The target is a LAGLIDADG homing endonuclease from Polyporales.

Target sequence: MILAQIYNKKRLINLEKSKFTLSDPLKAVLVGNILGDVYMIKLSAKANTRVVFRQGSINTEYLLYLYSLYQYFVATPPSISSITDKFIDKTRYNLSFTTLALPCFNQLYETFYVNGKKKKEYRLILLII

Starting binder sequence: MSKYFEILEEFAENLEGIDKKVSEFLKEFLESTKDEGLSPKELVKEAIRRLKESGLSSAQKKLFLNYLQGFFVASGQDLKEILNIIKEVFQ

A model of the two together, with the target as the first chain:
């Protein structure tokens, strides 16, 4: 059971949360993905930040690749969610995983978000592959 | 001009700990083009073209492109320029 999975089962103290660090390579990958379908949740000014990695089911390989990189921050393995498009009565499936709420993500949240929303200049969808 | 070459070199070094095949791809590209006098735009466009045509997996290609965009944003570069190049190559 990896460290994040253990901590998800127990209430963490701030010292334990401070041991999670975001390496420069992983920070760079995360920044690039924030421009796409990845988003961050910070519930209050005092709360730590969670990162939600989400891809449509067509991009399952990429999401699992990202999970392999970030799994030490993640307590719950990837799960399936759905959205129904009301105009064409179709359901789309997403695969996603979410990190623990950790202080190592707080600086990136402040860089890309204001009032719980990505800044407008960073809401572009990556149109590759 | 040399700024994009340096950014891509730093990107390749960071990728060694993430994905050795993607890192090797970029390092070989940079070595092969360092003396060709490419403009910054030409260098980035050619790297992305070779990426598209490479034998790397879809996930590896997405990693490279997302990392490159992230690096440009983190270094204060114009995101619209790199996005336009990616769009042009992948049309």
């Amino acid at each position: 059971m990896i460290l994040a999975q253990i901590y998800n089962k127990k209430r963490l103290i701030n010292l334990e949360k401070s041991k999670f660090t975001l390496s420069d390579p992983l920070k760079a990958v995360l920044v690039g993905n924030i421009l796409g379908d990845v988003y961050m949740i910070k519930l209050s000014a005092k709360a730590n930040t969670r990162v939600v990695f989400r891809q449509g089911s067509i991009n399952t390989e990429y999401l699992l690749y990202l999970y392999s990189l970030y799994q030490y921050f993640v307590a719950t393995p990837p799960s399936i969610s759905s959205i129904t498009d009301k105009f064409i009565d179709k359901t789309r499936y997403n695969l996603s995983f979410t990190t623990l709420a950790l202080p190592c993500f707080n600086q990136l949240y402040e860089t890309f978000y204001v009032n719980g929303k990505k800044k407008k200049e960073y809401r572009l969808i990556l149109l590759i592959i | 001009m040399s700024k994009y070459f340096e950014i891509l070199e730093e990107f390749a070094e960071n990728l060694e700990g993430i994905d050795k095949k993607v890192s090797e791809f970029l390092k070989e590209f940079l070595e092969s083009t360092k003396d060709e006098g490419l403009s910054p735009k030409e260098l980035v466009k050619e790297a992305i073209r070779r990426l598209k045509e490479s034998g790397l997996s879809s996930a590896q290609k997405k990693l490279f492109l997302n990392y490159l965009q992230g690096f440009f944003v983190a270094s204060g570069q114009d995101l619209k320029e790199i996005l336009n190049i990616i769009k042009e190559v992948f049309q």

Nothing here is measured at the bench: every structure is computed, and every outcome is a prediction drawn from it.

## Round 1: Q69K

Binder Gln69, in helix 4, only grazes target Leu35 and is changed to lysine. Predicted binding is improved over the starting design, and Q69K becomes the reference. Lysine brushes Leu35 just as lightly, so the contacts do not explain the gain.

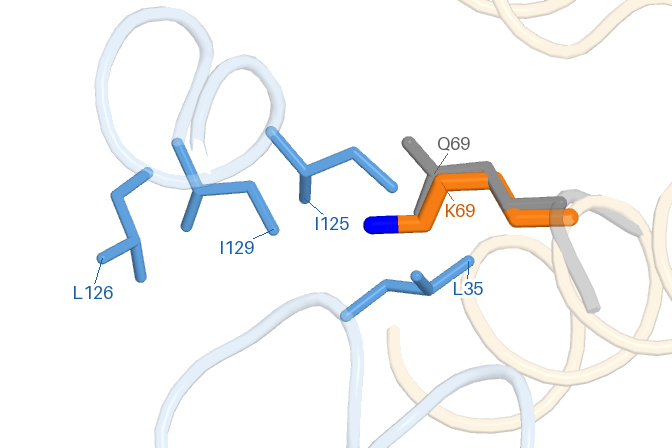
Q69K near target Leu35, Ile125 and Ile129, with the old side chain in gray, the new one in orange and target residues in blue. In every panel, a dashed line is a polar contact in that particular model; a bond that most other predictions lack is treated as absent in the text.

## Round 2: K62L

In helix 4, binder Lys62 hydrogen-bonds to target Asn59 and rests against target Tyr62. With leucine here, predicted binding is essentially unchanged, and the reference stays. Leucine keeps Tyr62 and reaches target Leu127 and Ile129, so added nonpolar contact may offset the lost hydrogen bond.

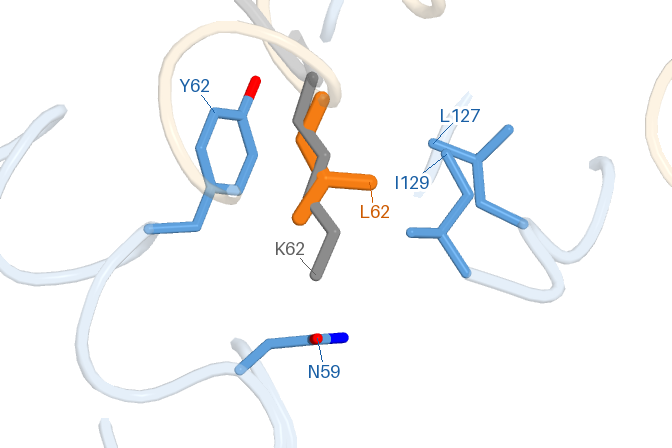
K62L with target Asn59, Tyr62, Leu127 and Ile129.

## Round 3: L63Y

Tyrosine replaces binder Leu63, a helix 4 residue lying against Val29 and Tyr65 on the target's helices. The variant is a poorer predicted binder and is set aside. Tyrosine retains both partners and adds target Leu69, but its bulky ring and polar hydroxyl probably suit this hydrophobic site less well.

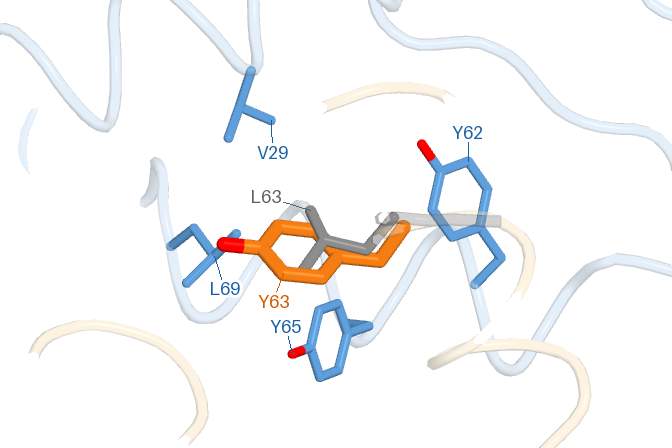
L63Y among target Val29, Tyr62, Tyr65 and Leu69.

## Round 4: I18S

Binder Ile18, in helix 1, sits against target Pro25, Leu26 and Leu69 and is changed to serine. The modelled interaction gets much weaker, so isoleucine stays. Serine only skims target Tyr65 and Leu69, the pose shifts, and binder Leu63 loses target Val29. A sizeable nonpolar side chain here seems to help seat the whole binder.

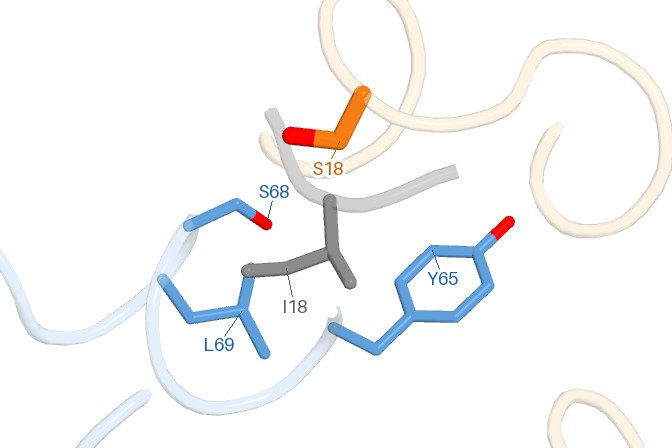
I18S with target Tyr65, Ser68 and Leu69, the old binder overlaid on the new pose.

## Round 5: L63H

Binder Leu63, which contacts target Val29 and Tyr65, now becomes histidine. Predicted binding is sharply reduced, and the edit is dropped. Histidine leaves both partners for target Tyr62. Binder Ala59 also loses Tyr65, while binder Phe90 picks up target Ile128. The polar ring is probably a poor match for the nonpolar surface that leucine covers.

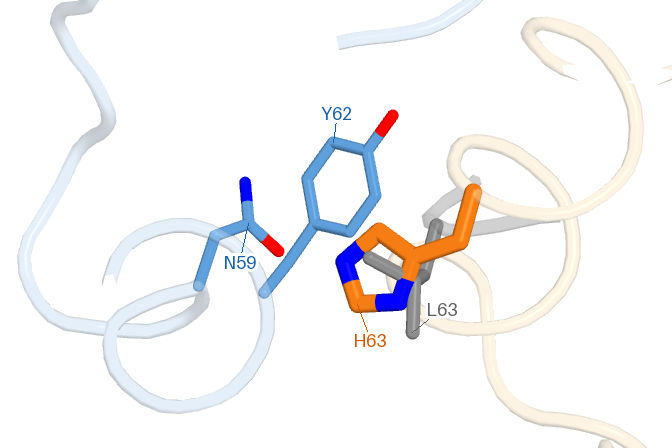
L63H with target Asn59 and Tyr62, the old binder overlaid on the new pose.

## Round 6: L63E

Glutamate takes the place of binder Leu63 against target Val29 and Tyr65. This is a far poorer predicted binder, and the reference keeps leucine. The complex cannot be modelled with confidence, so no new contacts can be assigned. Burying a negative charge among hydrophobic groups is a likely cost, consistent with the preference for leucine over tyrosine and histidine.

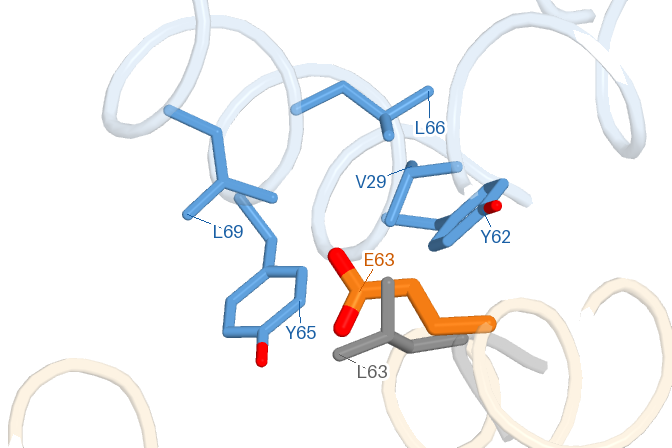
L63E overlaid on the reference pose, with target Val29, Tyr62, Tyr65, Leu66 and Leu69.

## Round 7: K69L

Binder Lys69, in light contact with target Leu35, is swapped for leucine. The modelled interaction gets weaker, and lysine is retained. Leucine grazes Leu35 and target Ile129 without settling on either. Since lysine outperforms both glutamine and leucine, its reach or positive charge may matter, though the contacts show no specific partner for that charge.

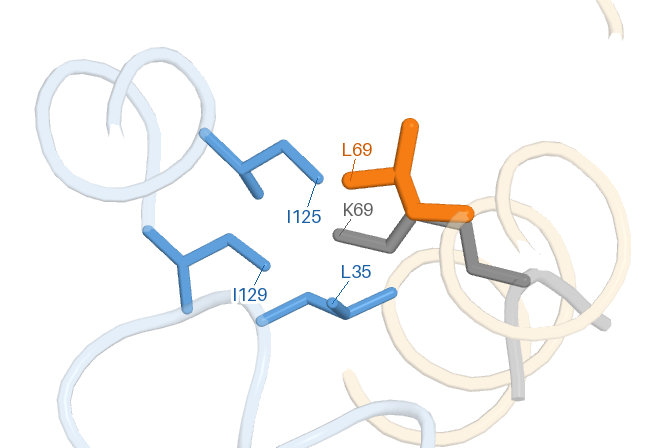
K69L near target Leu35, Ile125 and Ile129.

## Round 8: A59N

Binder Ala59 in helix 4, nestled against target Glu61, Tyr62 and Tyr65, becomes asparagine. Predicted binding is reduced, so alanine remains. Asparagine keeps both tyrosines and hydrogen-bonds to the Tyr62 backbone, but loses Glu61. The new bond may not repay the cost of fitting a larger, polar group into a close approach between helices.

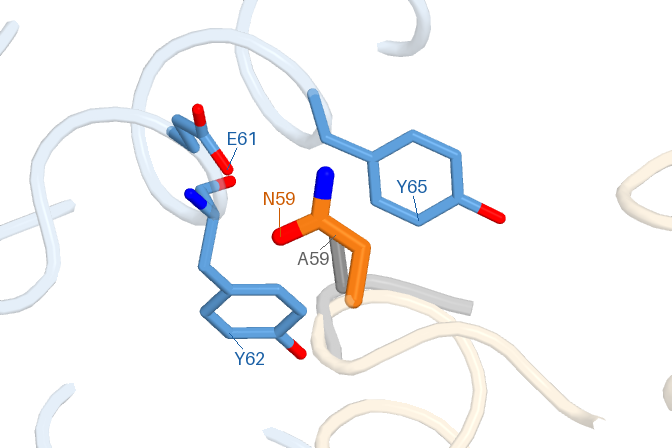
A59N against target Glu61, Tyr62 and Tyr65.

## Round 9: K62R

Arginine replaces binder Lys62, the partner of target Asn59 and Tyr62. The modelled interaction is about as strong as before, and the edit is not adopted. Arginine preserves the Asn59 hydrogen bond and the Tyr62 contact, and also reaches target Ile129. The two long, basic side chains appear to do much the same job.

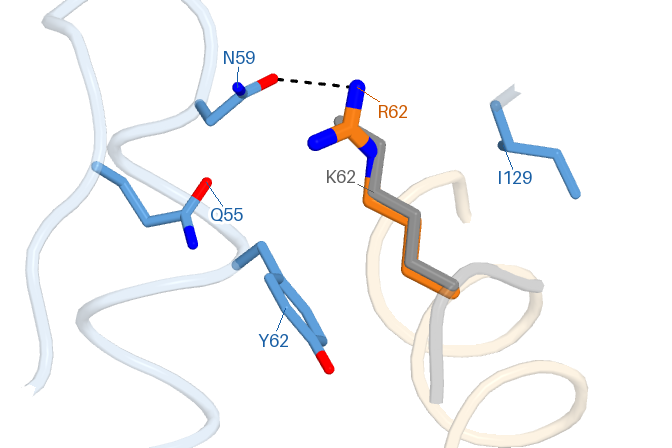
K62R with target Gln55, Asn59, Tyr62 and Ile129.

## Round 10: K62V

Binder Lys62, with its bond to target Asn59 and its contact with target Tyr62, is shortened to valine. The result is a poorer predicted binder, leaving the reference as it is. Valine touches only Tyr62. Like leucine it gives up the hydrogen bond, but it gains nothing toward the target's C-terminus in return. Its beta-branching may also be unwelcome in a helix.

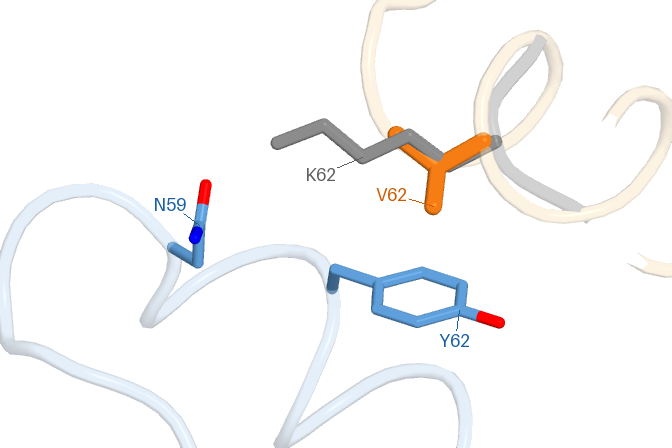
K62V beside target Asn59 and Tyr62.

## Round 11: L83V

In helix 5, binder Leu83 leans on the target's loop residue Leu124 and is trimmed to valine. Predicted binding holds about level, and the reference is kept. Valine contacts neighbouring target Ile125 instead, suggesting that one hydrophobic contact can stand in for another along this loop.

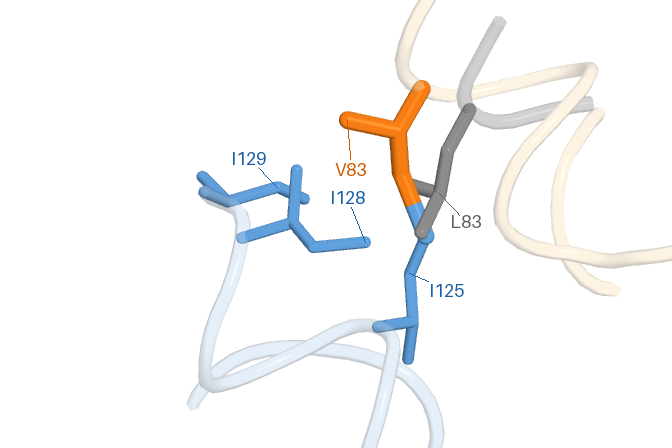
L83V with target Ile125, Ile128 and Ile129, the old binder overlaid on the new pose.

## Round 12: N66I

Binder Asn66, in helix 4, lies against target Gly32 and Asn33 and hydrogen-bonds to target Asn33 and Tyr62. Isoleucine here weakens the modelled interaction and is not carried forward. It still covers Gly32 and Asn33, but its side chain cannot hydrogen-bond, probably leaving the target's polar groups without a partner.

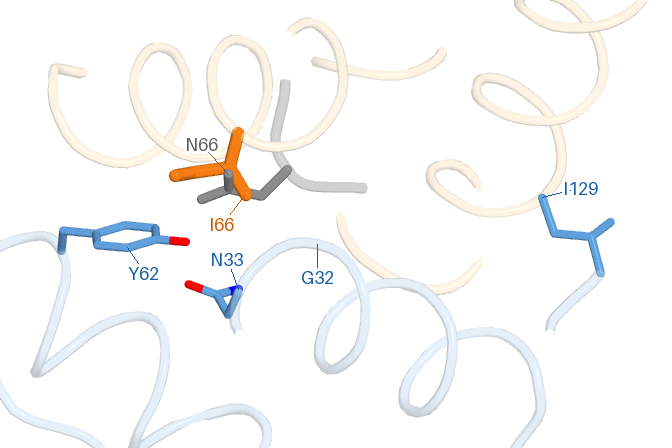
N66I with target Gly32, Asn33, Tyr62 and Ile129.

## Round 13: N66F

Phenylalanine replaces binder Asn66, which meets target Gly32 and bonds to target Asn33 and Tyr62. Predicted binding is reduced, so asparagine stays. The ring contacts all of these plus target Ile129, but makes no hydrogen bonds. Binder Lys69 gains Ile129 and binder Leu79 gains target Glu121, while binder Tyr67 loses target Val29. As with isoleucine, nonpolar contact apparently cannot replace the polar pairing.

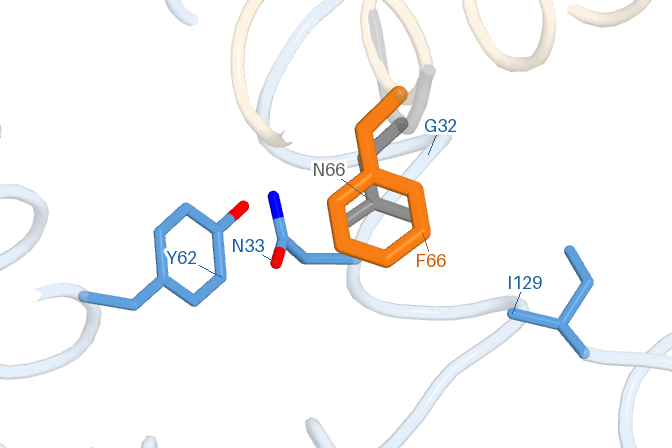
N66F with target Gly32, Asn33, Tyr62 and Ile129.

## Round 14: F71Y

Binder Phe71, in helix 4, has no consistent contact with the target and is changed to tyrosine. There is no real change in predicted binding, and the reference stands. Tyrosine also finds no lasting partner, so the added hydroxyl presumably has little bearing on the interface.

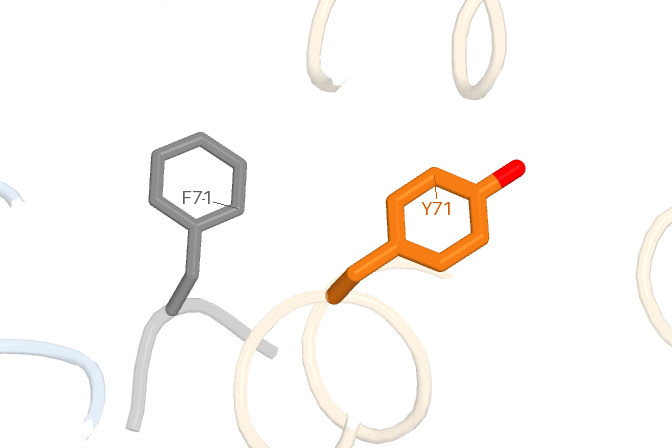
F71Y, with the old binder overlaid on the new pose and no target residue close enough to draw.

## Round 15: G70R

Arginine replaces binder Gly70, a helix 4 residue that only skims target Ala28, Val31 and Gly32. The modelled interaction gets much stronger, and Q69K/G70R becomes the reference. Arginine lies firmly against those same residues, and binder Ile18 gains target Val29. Its long aliphatic stem likely fills space left empty by glycine, and replacing glycine may also steady the helix. No salt bridge appears, so the gain cannot be assigned to charge.

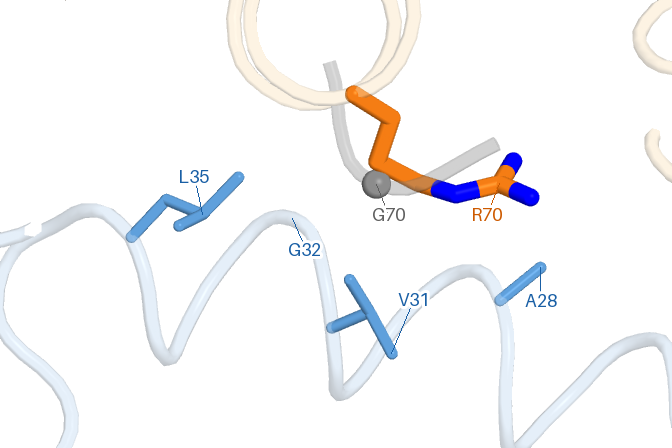
G70R against target Ala28, Val31, Gly32 and Leu35.

## Round 16: Y67L

Binder Tyr67 in helix 4, which covers target Ala28 and Val29, becomes leucine. Against Q69K/G70R this is a poorer predicted binder, so tyrosine is kept. Leucine loses Val29 and only brushes Ala28, although binder Asn14 gains target Pro25. The aromatic ring probably spans this patch in a way the smaller side chain cannot.

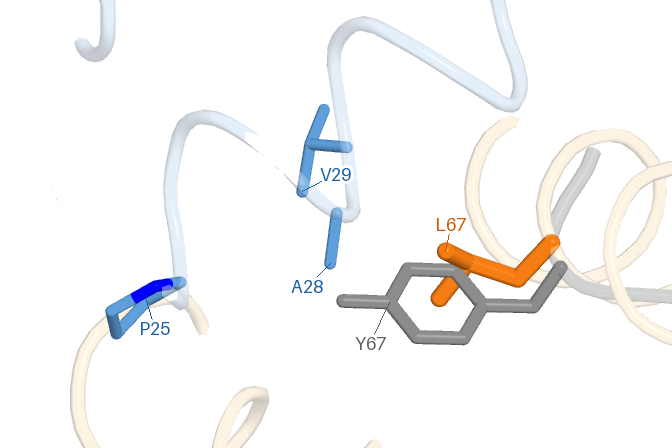
Y67L with target Pro25, Ala28 and Val29.

## The final design

The best design overall is Q69K/G70R, a far better predicted binder than the start, with a confidently modelled interface.

Final binder sequence: MSKYFEILEEFAENLEGIDKKVSEFLKEFLESTKDEGLSPKELVKEAIRRLKESGLSSAQKKLFLNYLKRFFVASGQDLKEILNIIKEVFQ

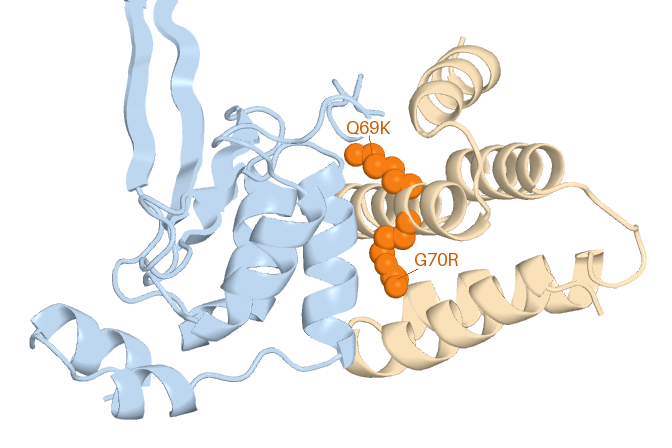
The final complex, with the target in pale blue, the binder in pale orange and the Q69K/G70R side chains as orange spheres.

## What the predictions favor

The predictions favor hydrophobic cover of the target's helical surface around Pro25, Leu26, Val29, Tyr65 and Leu69, supplied by binder Ile18 and Leu63. Next to them, binder Tyr67 spans target Ala28 and Val29, and binder position 70 does far better with long arginine than with glycine over target Ala28, Val31 and Gly32.

Binder Asn66 provides the favored hydrogen bonds to target Asn33 and Tyr62, and small alanine suits binder position 59. Binder position 62 accepts lysine, arginine or leucine, each of which reaches something beyond target Tyr62. Lysine is preferred at binder position 69 and, in the final model, rests on target Leu35 and Leu124. Binder Asp19 bonds to target Tyr65, and binder Val73 and Leu79 cover target Leu35, though these positions are untested. The conservative edits at binder positions 71 and 83 make little difference.

The changes to avoid most, by these predictions, are a small polar residue at binder position 18 and histidine or glutamate at 63. Plain losses also follow tyrosine at 63, hydrophobic replacements at 66, asparagine at 59, valine at 62, and leucine at 67 or 69. Touching more target residues is not enough when the side chain's chemistry does not match the site.